Student: The target is a helix-turn-helix transcriptional regulator from Burkholderiales. The binder, a small helical protein of 67 residues, covers a greasy patch of the target made of helix and loop residues, with several arginines around it. Here are the two chains we start from.
Target: MYDFPVRTAMQLPIFVRAFRKQAGYTQAQAAVRLGVTQQSYSALERNADKMSAERLLQVLSIFGADVILRDRTAYLKEQKLREQDEPALLW
Starting binder: SPPLTRDELDIGRTSIKMIGIVAKSEDESDRAAAREALAKLRALLGDRAPPPFVRGMDEIEAELARQ
Which residues matter at the outset?

Tutor: First, a caution: the structures and binding effects we discuss are all computed, and none has been measured. In the starting model, the binder's helix 1 does most of the work. Its M18 sits among the target's F4, F15, A18 and F19, while I19 and V22 reach the target's I14. Around that greasy centre, the binder's D7 and D10 form salt bridges with the target's R7, and D30, on helix 2, pairs with the target's R17 and R20.

Student: Round one makes two substitutions on helix 1, I21→T and V22→Y. I21 packs against the target's A18, K21 and Q22, and V22 against its I14, R17 and A18. How does the pair look for binding?

Tutor: Poor: predicted binding deteriorates badly, so the working design stays as it was. The model no longer settles on a reliable placement, so there are no new contacts to read. One plausible reason is size and polarity: tyrosine is much bulkier than valine, and threonine is less greasy than isoleucine. The round can't separate the two.

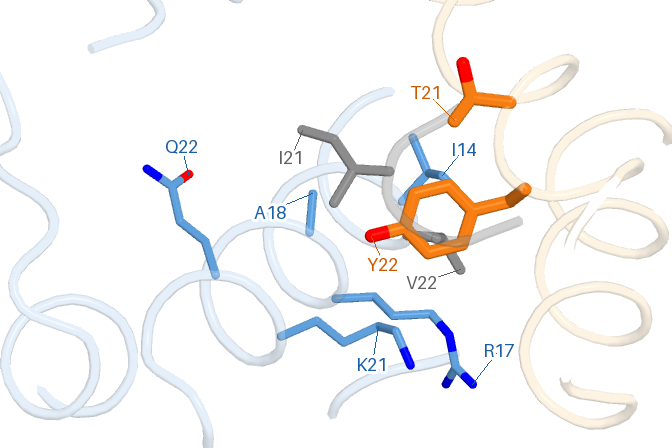
Close-up of V22→Y and I21→T, with the old side chains in gray, the new ones in orange and the target's I14, R17, A18, K21 and Q22 in blue. Dashes in these pictures mark polar contacts in a single prediction; the text counts only contacts that most of the models share.

Student: Round two has R13→V and T14→I, also on helix 1. R13 lies against the target's W91, and T14 against its P5. Is this a neutral change as far as binding goes?

Tutor: No, it's predicted to be detrimental, and neither substitution is kept. I14 does gain the target's F4 and F15, but V13 has no lasting contact, and the binder's I11 and I19 lose their hold on the target's Q11 and I14. Perhaps the new greasy contact doesn't make up for those losses.

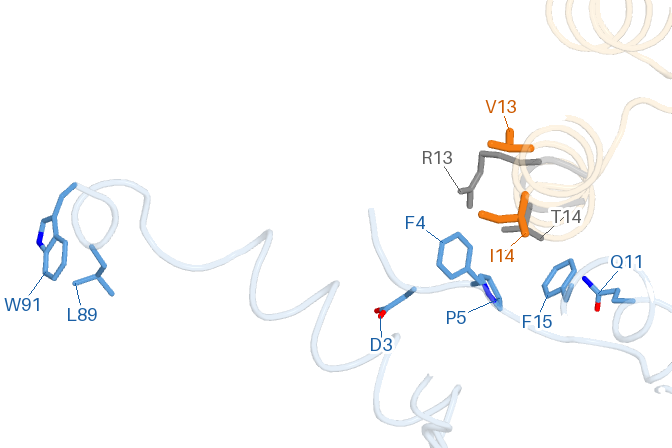
Close-up of T14→I and R13→V, with the target's D3, F4, P5, Q11, F15, L89 and W91.

Student: Round three returns to position 14 with T14→S, and adds E26→R in the loop after helix 1. T14 still rests on the target's P5, and E26 only grazes its K21. Rate the pair as a modification to the binder's binding.

Tutor: Beneficial, most likely: the model expects better binding, and both substitutions enter the working design. S14 packs on the target's F4 and F15 and hydrogen-bonds to the backbone of P5. R26 has no steady contact. D30 now also packs on the target's R17, though S25 loses its packing on K21. A small polar side chain at 14 may suit this spot, but the gain belongs to the pair.

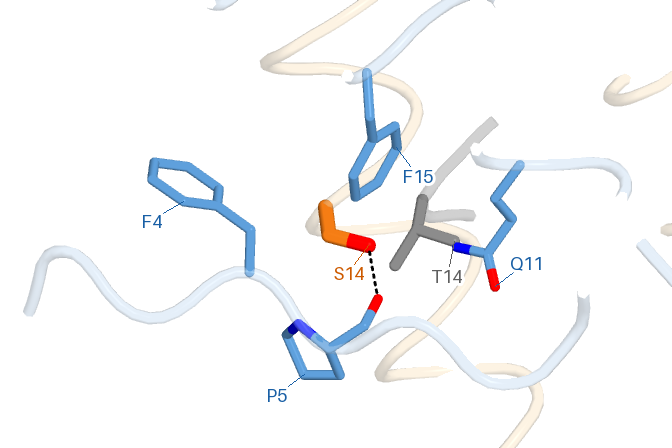
Close-up of T14→S, with the target's F4, P5, Q11 and F15.

Student: Round four is D7→E with M18→F. D7 has salt bridges to the target's R7 and R72, and M18 sits among F4, F15, A18 and F19. How does that look for binding?

Tutor: Poor; binding is predicted to deteriorate, and the working design is unchanged. F18 keeps all four of M18's contacts. E7 still packs on the target's R7, but both salt bridges are gone, even though glutamate carries the same charge. That lost pairing is a likely cause, though F18 can't be cleared.

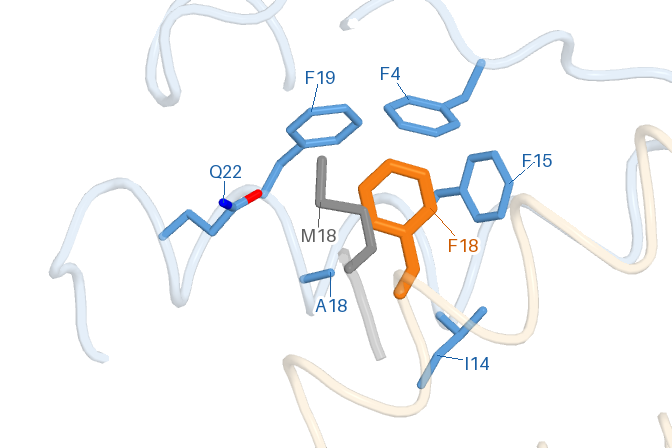
Close-up of M18→F, with the target's F4, I14, F15, A18, F19 and Q22.

Student: Round five moves to helix 2: A34→M, K40→F and L41→I. A34 grazes the target's I14, K40 grazes M10, and L41 touches nothing steadily. Is this neutral for binding?

Tutor: No, the prediction is detrimental, and all three are dropped. M34 and F40 do pack on the target's I14 and M10, while I41 still makes no steady contact. But the whole binder shifts, and K17 loses F4, V22 loses I14 and A33 loses R17. The larger side chains may be pushing the helix off its earlier seat.

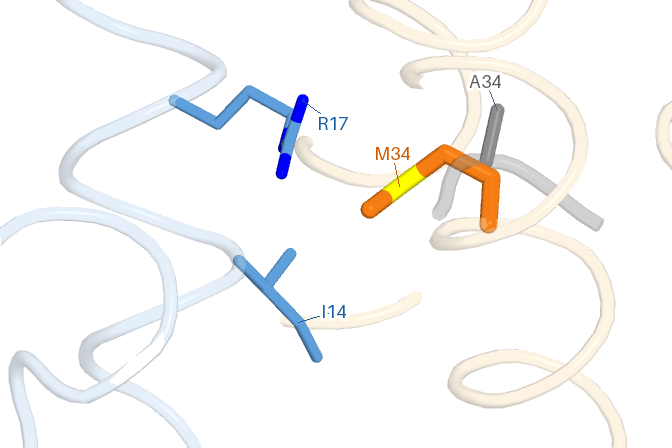
Close-up of A34→M, with the target's I14 and R17.

Student: Round six has R6→E and I21→H on helix 1. R6 has no steady contact, and I21 packs on the target's A18 and Q22. Rate this one.

Tutor: Neutral, most likely: predicted binding is about the same, and the working design is not replaced. E6 still touches nothing steadily, and H21 keeps A18 but not Q22. The binder shifts, with V22 and D30 losing their packing on the target's R17 while I11 and S15 pick up T8 and Q11. Gains and losses may simply offset each other.

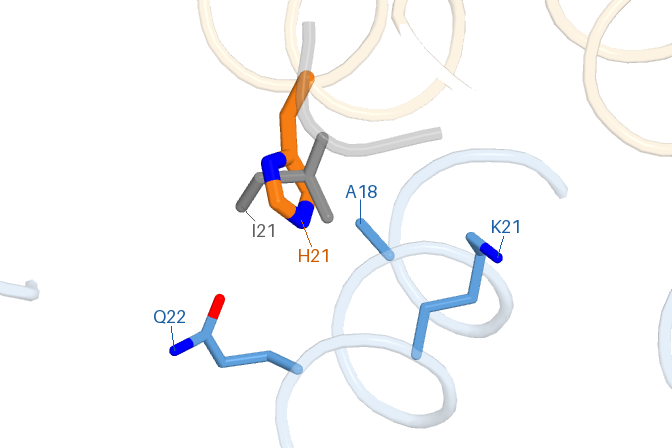
Close-up of I21→H, with the target's A18, K21 and Q22.

Student: Round seven pairs V22→I with A37→V. V22 packs on the target's I14, R17 and A18, and A37, on helix 2, packs on I14 too. How do they look for binding?

Tutor: Poor; the predicted loss is large, and neither is carried forward. The model can't place this binder dependably, so no contacts can be compared. Both changes add bulk near the target's I14, which may be more than the space allows.

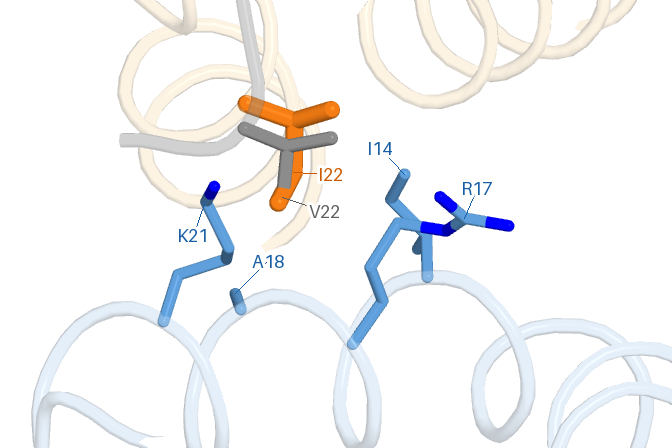
Close-up of V22→I, with the target's I14, R17, A18 and K21.

Student: Round eight is D7→I and I19→M. D7 makes those salt bridges to the target's R7 and R72, and I19 packs on its I14. Is this a neutral change?

Tutor: No, it's predicted to be detrimental, so the working design stands. I7 still packs on both arginines and M19 still packs on I14, but isoleucine has no charge to pair with arginine. That fits the result, as it did for E7, where the salt bridges also vanished. M18 loses the target's F19 as well, so the blame may be shared.

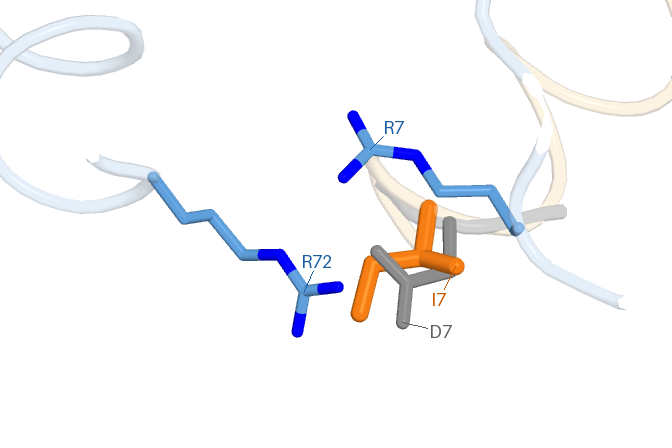
Close-up of D7→I, with the old binder laid onto the new pose and the target's R7 and R72.

Student: Round nine gives S14→D and D30→E. S14 packs on the target's F4 and F15 and bonds to the backbone of P5. D30 has salt bridges to R17, R20 and K21, though it also lies near the like-charged E45. Rate the pair.

Tutor: Harmful, most likely, and by a wide margin in the predictions; both are discarded. No trustworthy placement emerges, so the contacts can't tell us why. A charge at 14, beside two phenylalanines, is one suspect. E30 keeps the charge of D30, so if it contributes, its extra length is the likelier problem.

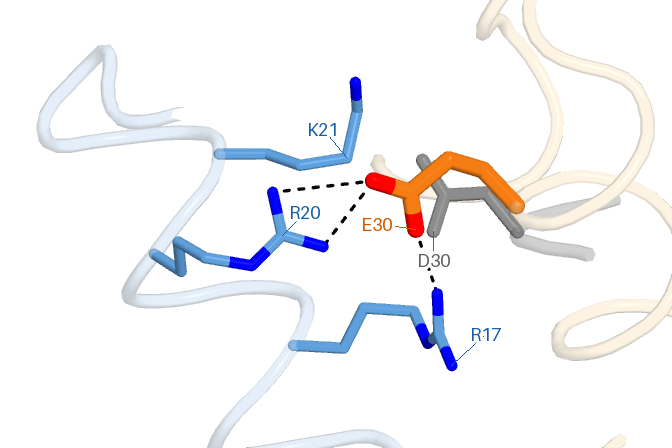
Close-up of D30→E, with the target's R17, R20 and K21.

Student: Round ten has S14→E, K40→R and L44→I. S14's contacts are as before, K40 grazes the target's M10, and L44 has no steady contact. How does this look for binding?

Tutor: Poor, with a large predicted drop, and the working design remains. E14 still packs on the target's F4 and P5, but it loses F15 and the hydrogen bond to P5's backbone. R40 and I44 touch nothing steadily, while S29 gains a hydrogen bond to R17. A long, charged side chain seems a poor match for this greasy corner.

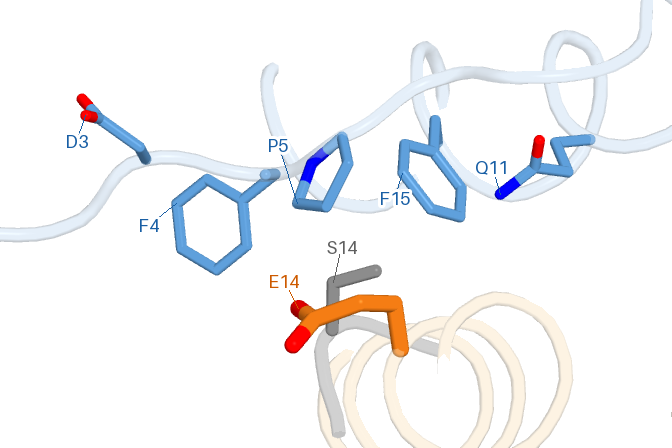
Close-up of S14→E, with the target's D3, F4, P5, Q11 and F15.

Student: Round eleven is R6→A, S15→N and V22→A, all on helix 1. R6 has no steady contact, S15 grazes the target's Q11 and F15, and V22 packs on I14, R17 and A18. Neutral for binding?

Tutor: No, it's predicted to be strongly detrimental, and none of the three is kept. Again the model finds no dependable placement. Alanine is smaller than valine and may leave the greasy contact underfilled, but three changes arrive together, so that stays a guess.

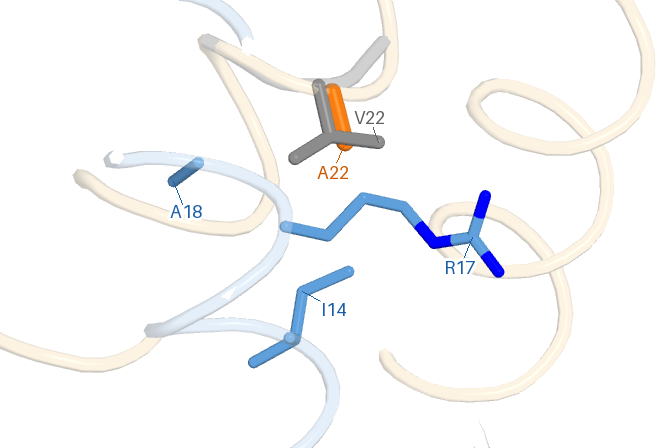
Close-up of V22→A, with the variant laid onto the earlier design's pose and the target's I14, R17 and A18.

Student: Round twelve combines R6→D with A37→E. R6 is still without a steady contact, and A37 packs on the target's I14. Rate it.

Tutor: Neutral, most likely; predicted binding hardly moves, and the working design is retained. D6 makes no steady contact, E37 still packs on I14, and M18 now reaches I14 too. Position 37 probably tolerates the longer side chain because that contact survives.

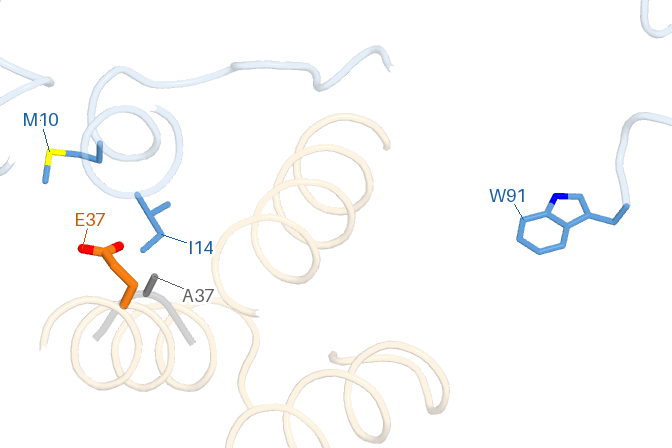
Close-up of A37→E, with the target's M10, I14 and W91.

Student: Round thirteen is P3→E, E8→S and K40→L. P3 and E8 have no steady contacts, and K40 only grazes the target's M10. How does it look for binding?

Tutor: Unremarkable, with predicted binding about unchanged, so these three are not adopted. E3 and S8 stay clear of the target, and L40 grazes M10 just as lysine did. D30 loses its packing on R17 but also its awkward closeness to E45. Little changes where the substitutions sit, which fits the flat result.

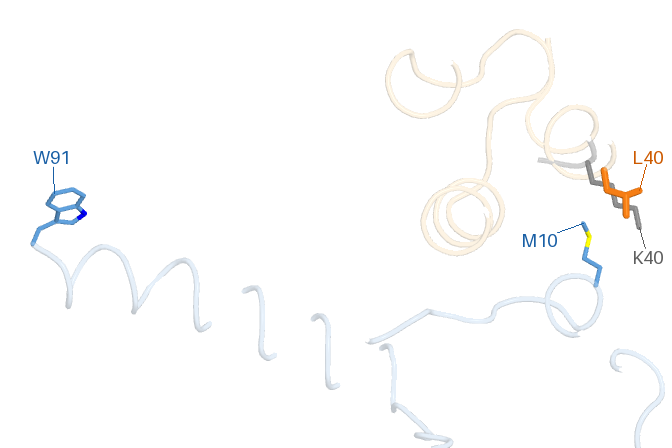
Close-up of K40→L, with the target's M10 and W91.

Student: Round fourteen has S15→T, S29→N and A33→M. S15 grazes the target's Q11 and F15, S29 grazes R17, and A33, on helix 2, packs on R17. Is that neutral?

Tutor: No, it's predicted to be detrimental, and heavily so; the working design is untouched. T15 and N29 graze the same residues as before. M33 spreads over the target's P13, I14 and R17, but the binder shifts, and salt bridges from D7 to R72 and from D30 to R20 disappear. Methionine's bulk may cause the shift, though the round doesn't isolate it.

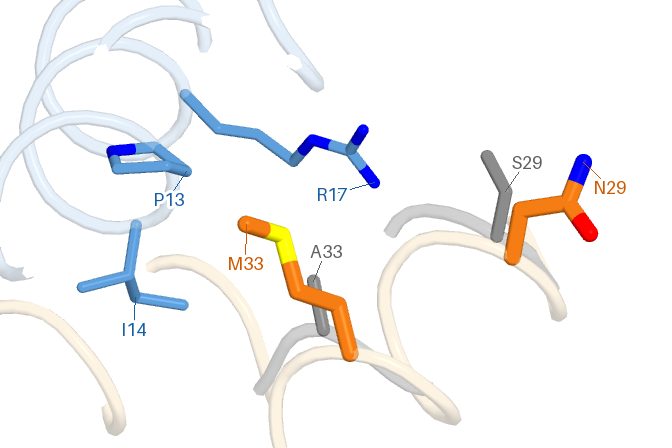
Close-up of A33→M and S29→N, with the target's P13, I14 and R17.

Student: Round fifteen tries K17→Y on helix 1, with S29→N again. K17 packs on the target's F4, and S29 grazes R17. Rate this pair.

Tutor: Beneficial, most likely: binding is predicted to improve, and both join the working design. Y17 packs on the same F4, and N29 still only grazes R17. An aromatic ring is a natural partner for phenylalanine, which may explain the gain, although the contact list itself barely changes.

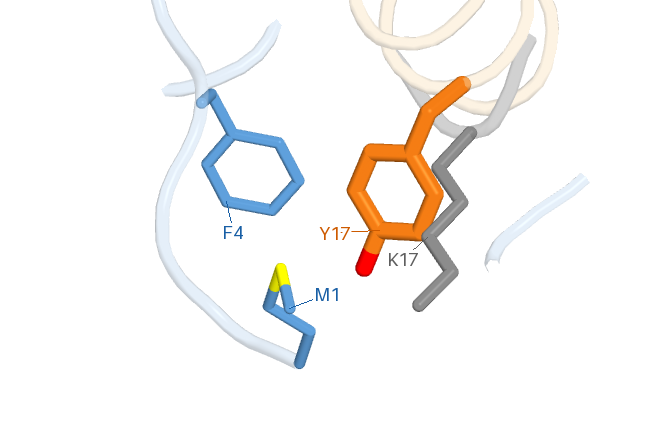
Close-up of K17→Y, with the target's M1 and F4.

Student: Round sixteen is D10→E, S15→D and K40→R. D10 packs on the target's P5 and R7 and has a salt bridge to R7, S15 grazes Q11 and F15, and K40 has no steady contact. How does it look for binding?

Tutor: Promising: binding is predicted to improve, and all three are carried forward. E10 keeps P5 and moves its salt bridge to the target's R70, D15 hydrogen-bonds to Q11, and R40 grazes M10. Elsewhere, the binder's R6 gains a salt bridge to E83, while D7 loses the one to R72. The added charge pairing and hydrogen bond may outweigh that loss, but credit can't be divided among the three.

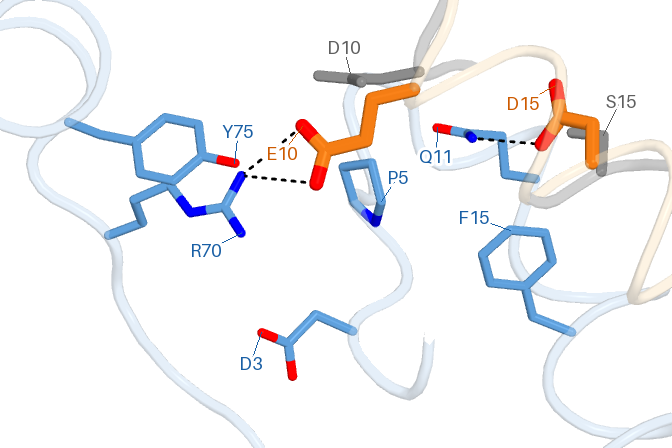
Close-up of D10→E and S15→D, with the old binder laid onto the new pose and the target's D3, P5, Q11, F15, R70 and Y75.

Student: So which design comes out best overall?

Tutor: This last one. It carries D10→E, T14→S, S15→D, K17→Y, E26→R, S29→N and K40→R, and its predicted binding is far better than the starting design's.
Best design: SPPLTRDELEIGRSDIYMIGIVAKSRDENDRAAAREALARLRALLGDRAPPPFVRGMDEIEAELARQ

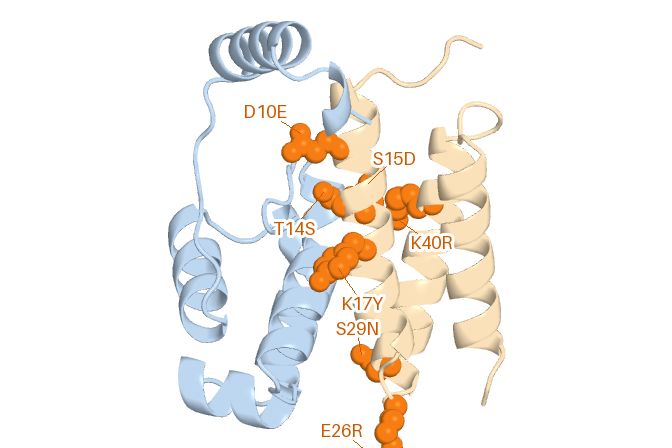
The whole final complex, with the target in pale blue, the binder in pale orange and the side chains that differ from the start as orange spheres.

Student: What, then, does this target want from a binder?

Tutor: The predictions favor a greasy core on helix 1 with charges placed around it. At the core, M18 covers the target's F4, F15, A18 and F19, and V22 fits against I14, R17 and A18. Valine looks best at 22: tyrosine, isoleucine and alanine each appear in a round that loses the pose, though always with companions. Position 21 is less clear, since histidine roughly holds level and threonine appears only in a failed pair.

Position 14 favors a small polar side chain. Serine is in an improving round, while isoleucine, aspartate and glutamate all sit in losing ones. At 17, next to the target's F4, an aromatic tyrosine is favored.

For the arginines, keep aspartate at 7, since both glutamate and isoleucine lose its salt bridges in rounds that do worse. Keep aspartate at 30 as well, facing the target's R17, R20 and K21; its one replacement, glutamate, comes in a failed pair. Glutamate at 10, pairing with R70, and aspartate at 15, bonding to Q11, arrive together in a better design, so their separate worth is unknown.

On helix 2, avoid bulk at 33 and 34, where methionine accompanies a shifted binder and weaker predicted binding. Position 37 is less strict: glutamate passes, although valine is in a round that fails. Position 40, at the edge, seems forgiving of leucine or arginine. The broad lesson is that an extra contact is no guarantee of better predicted binding, especially if gaining it moves the binder or costs a salt bridge.